Target, a DUF4143 domain-containing protein from Mycobacteriaceae: MSAPHYAMHGAAADAVAIADHVVAVLGRRIYRAARETALQDGIEQVLQEHAFRVDREFRLSSCDRPDFLIDGCVALEVKMRASGSSVLSQLARYASHERVHALVVATPRLSSLSGMPAEIFGVPVRVVALPGPGLAL

Starting design, a 75-residue minibinder: MSRQLREIYSKLDKAQEATSQAHIIADEKVEESKNEGNKEAAKLASEIQMDLIEILYLIKVAKKRVHEIDAIERQ

In silico complex, binder last:
Amino acid sequence: MSAPHYAMHGAAADAVAIADHVVAVLGRRIYRAARETALQDGIEQVLQEHAFRVDREFRLSSCDRPDFLIDGCVALEVKMRASGSSVLSQLARYASHERVHALVVATPRLSSLSGMPAEIFGVPVRVVALPGPGLAL
Amino acid sequence: MSRQLREIYSKLDKAQEATSQAHIIADEKVEESKNEGNKEAAKLASEIQMDLIEILYLIKVAKKRVHEIDAIERQ
Repeated sequence: MSAPHYAMHGAAADAVAIADHVVAVLGRRIYRAARETALQDGIEQVLQEHAFRVDREFRLSSCDRPDFLIDGCVALEVKMRASGSSVLSQLARYASHERVHALVVATPRLSSLSGMPAEIFGVPVRVVALPGPGLAL
Repeated sequence: MSRQLREIYSKLDKAQEATSQAHIIADEKVEESKNEGNKEAAKLASEIQMDLIEILYLIKVAKKRVHEIDAIERQ
């Protein structure tokens, strides 16, 4: 058994499986952030605690920069108050890049993203609601 | 990959970058037009966005075909 240890855990890891794991871990944590950048900090911490490779503010090109690239193949975008149409446009740009095999949109306001398609350009899309302690407060 | 295929791929990369830049600007134009109450300009800018999305898709398809040719040539 000569494969590297990380390859044993990530042998041909399906980007969908990575994205689903990301959704599960992010959805279980409470975030105490009022600003998007503070929310991004919390997200990064959770992902690192679960041993994901996290590249923050990753440049896919000069003009396409997802908030995170996870395990080299999952682009994650954090949106506080984006409309579904503007998020779709941004995700379509990310999905045009060959290294992006899955997309995750993380938001404290899931209702703002109703109607999100399951795929863009053949790239699976996932949405995760980020729980907050004081959304009712 | 052959030099000719690398040149096609390089041009496709540049086209993708320019198209993505145009898409960002069109998105800004949609929002500006809405804020000014210019519904017709907002609609046309939105149609430009959709056209640019289709162009991005075609660039992705073309890149895939470059890889397919490369695979055949290396048989």

The site centred on a target helix carrying Ser89, Ala92, Arg93 and Ser96, bordered by target loop residues Ser62 to Asp64, His97, Glu98 and Phe121. Binder helices 1 and 2 lay against it. Every structure and binding verdict here was predicted from a modelled interface, not measured. Each step was compared with the parent sequence, the best design up to that point. Residues below belong to the binder unless assigned to the target.

Step 1 was Gln49Glu in helix 2, which in terms of predicted binding made the binder superior to the parent sequence. Gln49 had only grazed target Ser89, whereas Glu49 hydrogen-bonded to it. A carboxylate is a good acceptor for a serine hydroxyl, and the new bond plausibly explained the gain. Glu49 was carried forward.

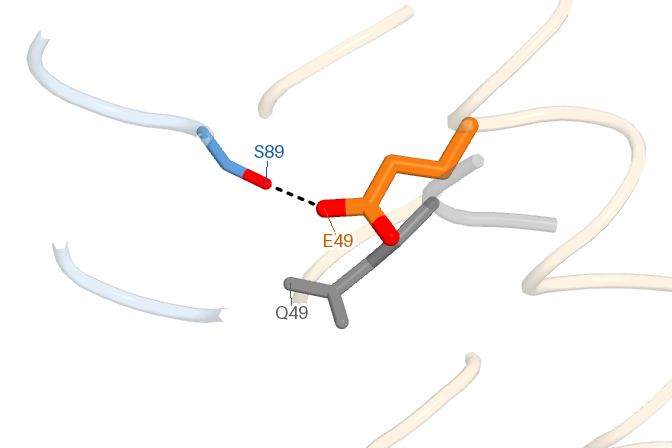
Gln49Glu beside target Ser89, with the old side chain in gray, the new one in orange and the target in blue. These views use one predicted model apiece and draw its polar contacts as dashes; only those that persist from model to model count as bonds in the text.

Step 2 was Leu56Met + Lys63Tyr, both in helix 2. Predicted affinity class: severely compromised. Met56 lay against target Arg93, Ser96 and Phe121 as leucine had, and Tyr63 kept the lysine's contact with target Glu98. Ile53 lost its packing against target Ala92, while helix 1 gained contacts with target His97 and Ser61. These shifts did not readily explain so large a drop, and neither mutation was isolated.

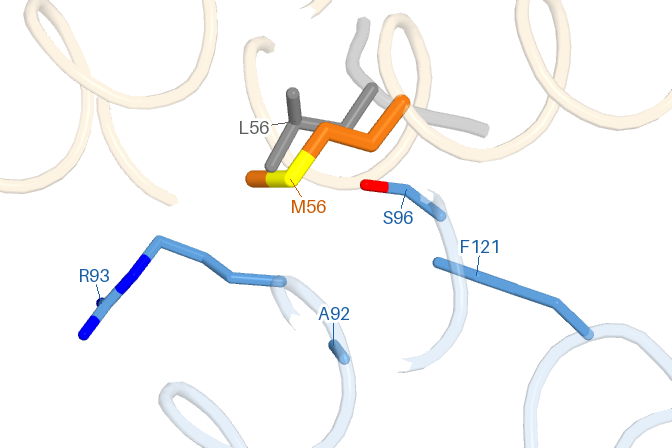
Leu56Met with target Ala92, Arg93, Ser96 and Phe121.

In step 3, Lys11Gly + Tyr57Gly probably improved binding, according to the model. Position 11 in helix 1 had no lasting target contact in either form. In helix 2, Tyr57 had rested against target Phe121, which Gly57 hardly reached. Losing an aromatic contact would not ordinarily help, so the ring may have been crowding that spot, although the pairing left this unproven. Both glycines entered the parent sequence.

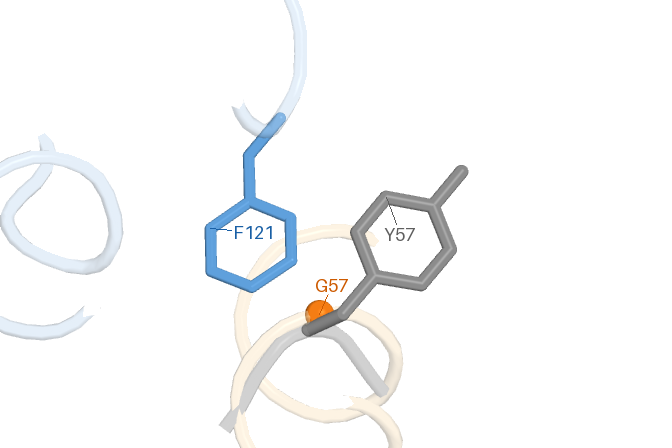
Tyr57Gly next to target Phe121.

In step 4, Asp27Lys + Gly57Thr presumably made the binder far inferior to the parent sequence in computed binding. The variant could not be placed reliably on the target. Asp27 in helix 1 had formed a hydrogen bond with target Ser89 and a salt bridge with target Arg93. Lysine might have repelled that arginine, and branched threonine might have crowded target Phe121, but both ideas remained conjecture.

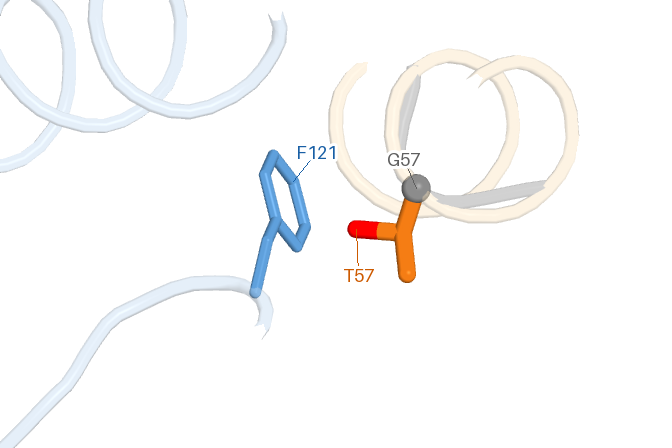
Gly57Thr near target Phe121, with the variant laid onto the earlier design's pose.

Step 5 was His23Asn + Val61Lys. Predicted affinity class: greatly improved. In helix 1, Asn23 kept the histidine's hydrogen bond and packing with target Arg93, and hydrogen-bonded to target Ser89 where the ring had merely leaned on it. Asp27 gave up its salt bridge and bonded to target Ser86, Ser20 settled against target Arg93, and Lys60 lost a bond to the backbone of target Phe121. The smaller amide seemed to suit this polar patch. Position 61 in helix 2 made no steady contact, though an indirect contribution was possible. Both mutations were kept.

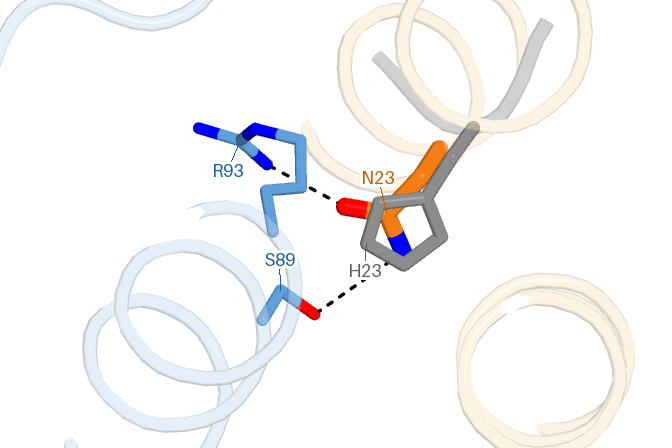
His23Asn with target Ser89 and Arg93.

In step 6, Ser20Gly + Met50Tyr probably made no difference to modelled binding. Without its side chain, position 20 in helix 1 went from packing against target Arg93 to skimming target Cys63 and Arg93. Tyr50 in helix 2 retained the methionine's contact with target Leu88 and also reached target Ser85. Either both changes were minor or they cancelled, and the parent sequence stood.

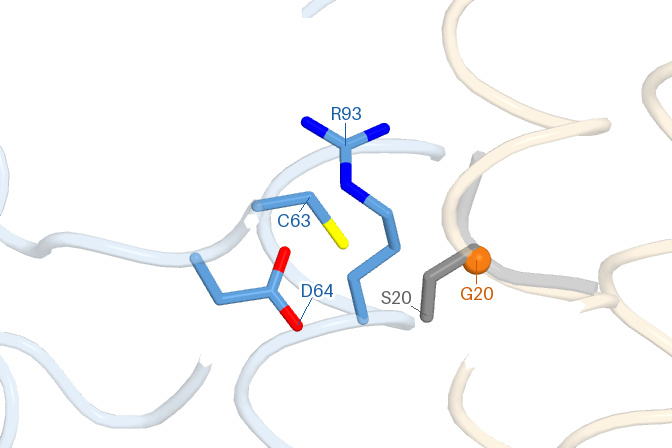
Ser20Gly with target Cys63, Asp64 and Arg93.

In step 7, Leu56Tyr left the binder far inferior to the parent sequence in predicted binding. Tyrosine kept the leucine's neighbours, target Arg93, Ser96 and Phe121, and added target Ala92. Gln16 and Ser20 gained hydrogen bonds to target Asp64, but Glu49 lost its bond to target Ser89 and Ser20 came off target Arg93. The ring was likely too bulky for this central position and disturbed the fit around it.

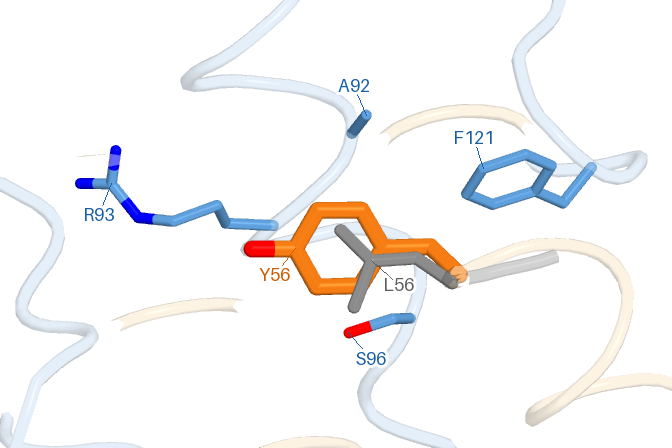
Leu56Tyr among target Ala92, Arg93, Ser96 and Phe121.

Step 8 was Asn23His + Gly57Tyr, restoring two starting residues. Computed affinity class: severely compromised. Tyr57 again rested on target Phe121, and Lys60 regained its bond to that residue's backbone. However, position 23 lost its hydrogen bond to target Ser89, and Asp27 left target Ser86. Since Gly11 and Lys61 were still present, the result supported the value of Asn23 and Gly57 as a pair, without separating them.

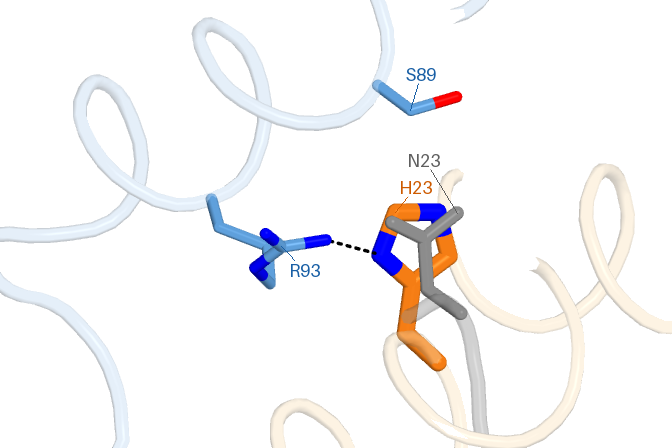
Asn23His beside target Ser89 and Arg93.

In step 9, Asp27Glu + Ile53Tyr was predicted to impair binding. The longer Glu27 exchanged the bond to target Ser86 for a salt bridge with target Arg93. Tyr53 in helix 2 still met target Leu88, Ala92 and Phe121, but lost the isoleucine's contact with target Ser89. Asn23 also lost its bond to that serine, and Met50 parted from target Leu88. The salt bridge apparently could not offset these losses.

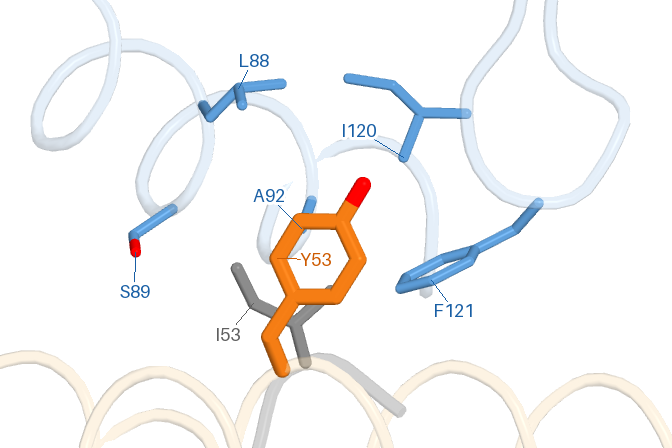
Ile53Tyr with target Leu88, Ser89, Ala92, Ile120 and Phe121.

In step 10, Lys60Leu in helix 2 left the binder on par with the parent sequence in expected binding. Leucine could not make the lysine's hydrogen bond to the backbone of target Ala95, but it stayed against target Ser96 and reached target Phe121. Ser20 also bonded to target Asp64. Hydrophobic contact may have compensated for the lost polar one. Lys60 was retained.

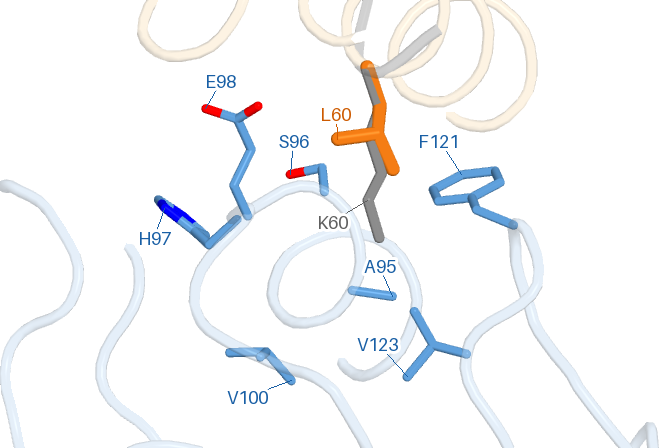
Lys60Leu with nearby target residues, including Ala95, Ser96 and Phe121.

Step 11 was Gln16Ile + Gly57Asn. Modelled affinity class: severely compromised. Gln16 in helix 1 had hydrogen-bonded to target Ser96 and His97, whereas nonpolar isoleucine only brushed the serine. Asn57 pressed against target Phe121, and Lys60 lost its packing with target Ser96. The missing hydrogen bonds, the added bulk at position 57 or both could have been responsible.

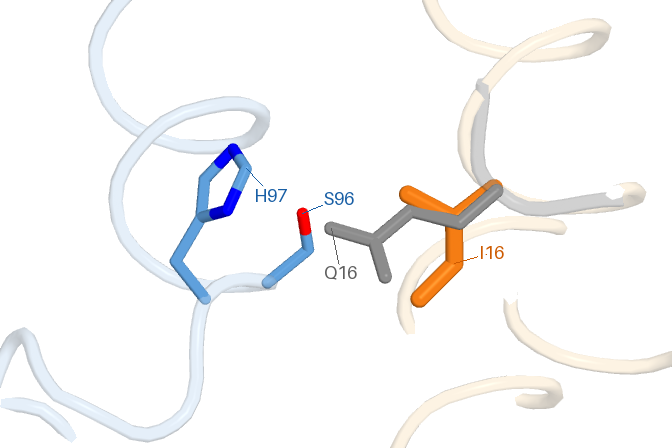
Gln16Ile beside target Ser96 and His97.

In step 12, Glu17Asp + Glu49Gln probably had no effect on predicted binding. The shorter Asp17 in helix 1 lost the hydrogen bond to target Ser62. Gln49 kept both packing and a hydrogen bond with target Ser89, although Asn23 lost its own bond there. Glutamine had not made this bond in the starting design, which suggested that reaching the serine mattered more than carrying a charge. Neither mutation was adopted.

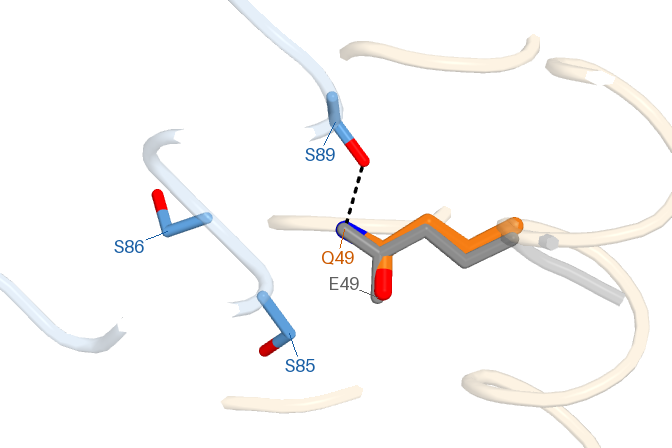
Glu49Gln with target Ser85, Ser86 and Ser89.

In step 13, Lys14Glu in helix 1 presumably left the binder level with the parent sequence in modelled binding. Neither side chain engaged the target persistently, which was consistent with a charge reversal passing unnoticed. The parent sequence kept Lys14.

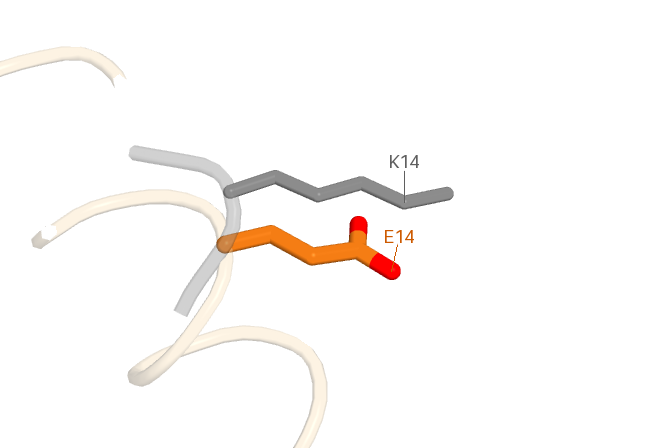
Lys14Glu, with no target residue close enough to be drawn.

Step 14 was Gln16Ser + Gly57Asn. Predicted affinity class: compromised. Serine, though polar, appeared too short to keep the bonds to target Ser96 and His97. Asn57 again met target Phe121, Met50 and Ile53 came away from target Leu88, and Asn23 lost its bond to target Ser89. The drop was smaller than in step 11, suggesting that serine was better tolerated than isoleucine, but the cost of Asn57 itself remained unknown.

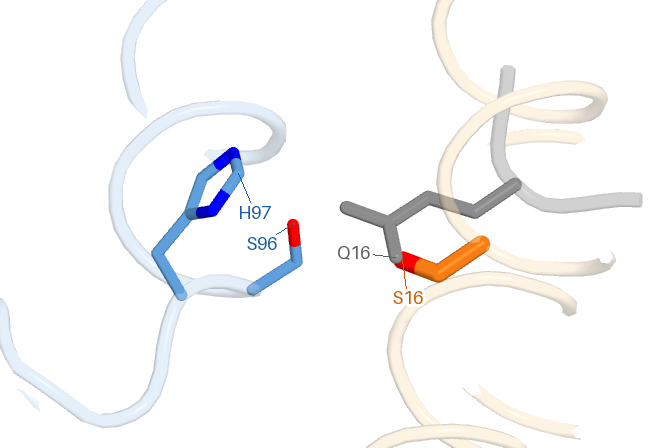
Gln16Ser beside target Ser96 and His97.

In step 15, Met50Tyr alone was predicted to make no difference to binding. Tyrosine lay against target Leu88 as methionine had, so either large side chain seemed adequate. This also implied that Ser20Gly had cost little in step 6. Met50 stayed.

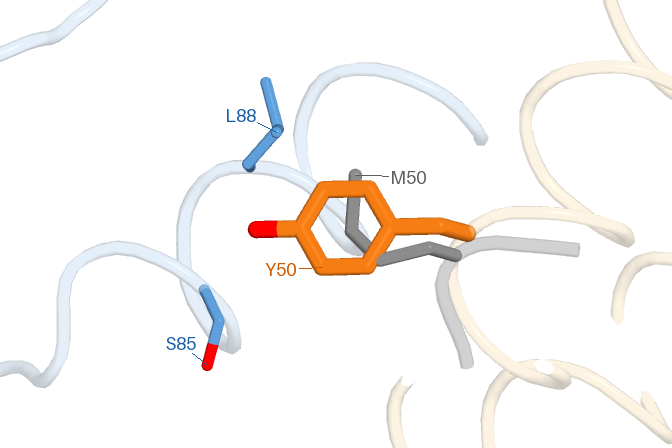
Met50Tyr with target Ser85 and Leu88.

In step 16, Tyr9Thr + Lys60His made the binder inferior to the parent sequence in computed binding. Tyr9 in helix 1 had packed against and hydrogen-bonded to target Glu98; threonine did neither, although His67 gained packing there. His60 exchanged the bond to target Ala95 for contact with target Phe121. Leucine had made that exchange harmlessly, so losing Tyr9 was the likelier cause, though a penalty specific to histidine was not excluded.

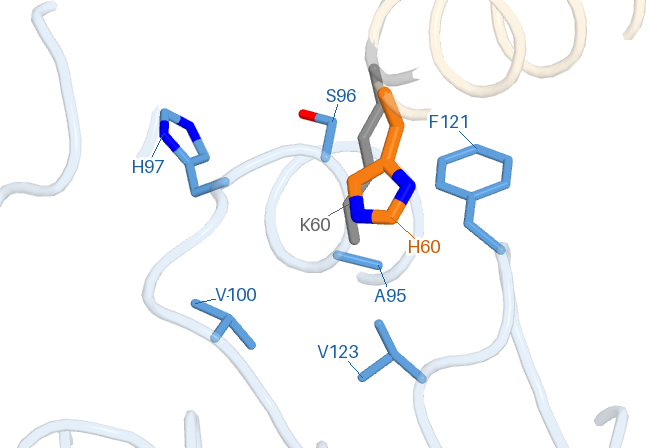
Lys60His with nearby target residues, including Ala95, Ser96 and Phe121.

Step 17 was Ile53Tyr + Gly57Trp. Expected affinity class: severely compromised. Tyr53 lost target Leu88 and Ser89 and lay against target Ala92, Ile120 and Phe121, while Trp57 leaned on the same phenylalanine. Met50 lost target Leu88, and Asn23 its bond to target Ser89. Two large rings a helical turn apart plausibly crowded this patch and loosened the neighbouring contacts.

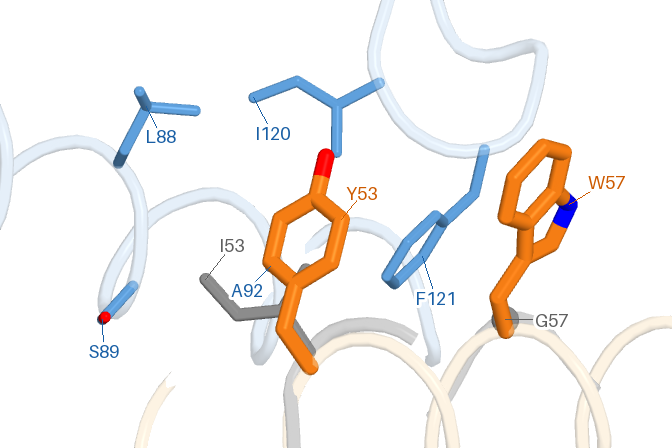
Ile53Tyr + Gly57Trp with target Leu88, Ser89, Ala92, Ile120 and Phe121.

In step 18, Glu17Asp alone probably left modelled binding unaltered. Asp17 gave up the hydrogen bond to target Ser62 and only skimmed target Ser61 and Cys63. As in step 12, that loop contact appeared dispensable. The mutation was not carried forward.

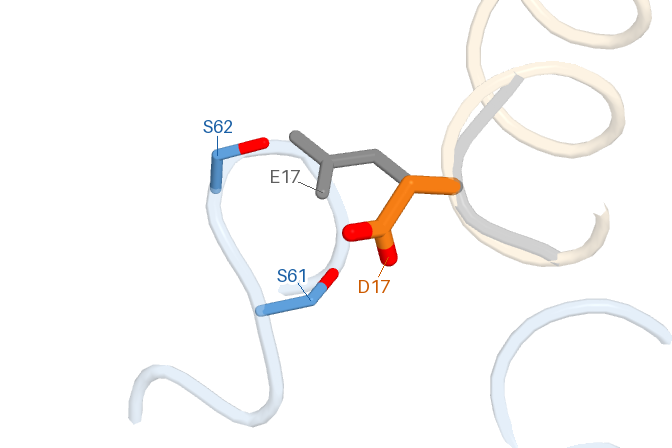
Glu17Asp near target Ser61 and Ser62.

The best design came from step 5 and carried Lys11Gly + His23Asn + Gln49Glu + Tyr57Gly + Val61Lys. Its interface was modelled with confidence, and it was predicted to bind far better than the starting design.

Final sequence: MSRQLREIYSGLDKAQEATSQANIIADEKVEESKNEGNKEAAKLASEIEMDLIEILGLIKKAKKRVHEIDAIERQ

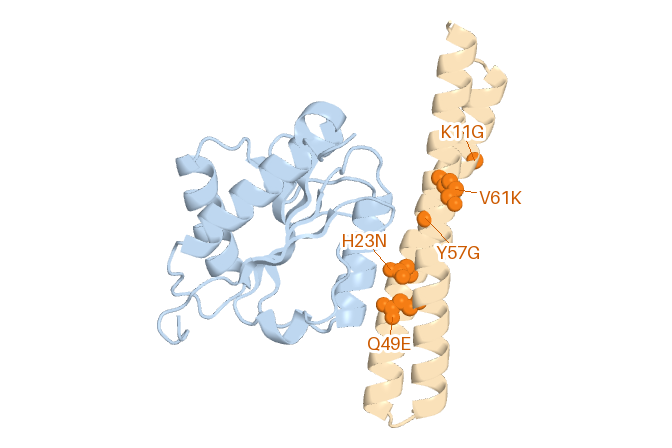
The final complex, with the target in pale blue, the binder in pale orange and the side chains that differ from the start as orange spheres.

Overall, the predictions favored hydrogen-bonding side chains along the polar face of the target helix: compact Asn23 at target Ser89 and Arg93, Asp27 at target Ser86, and Glu49 at target Ser89, where glutamine also served in the later background. They also appeared to favor the long amide of Gln16 at target Ser96 and His97, and Tyr9 at target Glu98. Of these positions, only 49 was mutated alone. Around target Ala92 and Phe121, they favored medium aliphatic side chains, Ile53 and Leu56, with glycine leaving room at position 57.

The clearest thing to avoid was tyrosine at position 56. Every variant with tyrosine at 53, lysine at 27 or a side chain restored at 57 was also predicted to bind worse, though each carried a second mutation. Positions 14, 17, 20 and 50 tolerated the changes tried, and position 60 accepted leucine. For this target, the predictions favored well-placed hydrogen bonds around an uncrowded aliphatic centre over added aromatic bulk.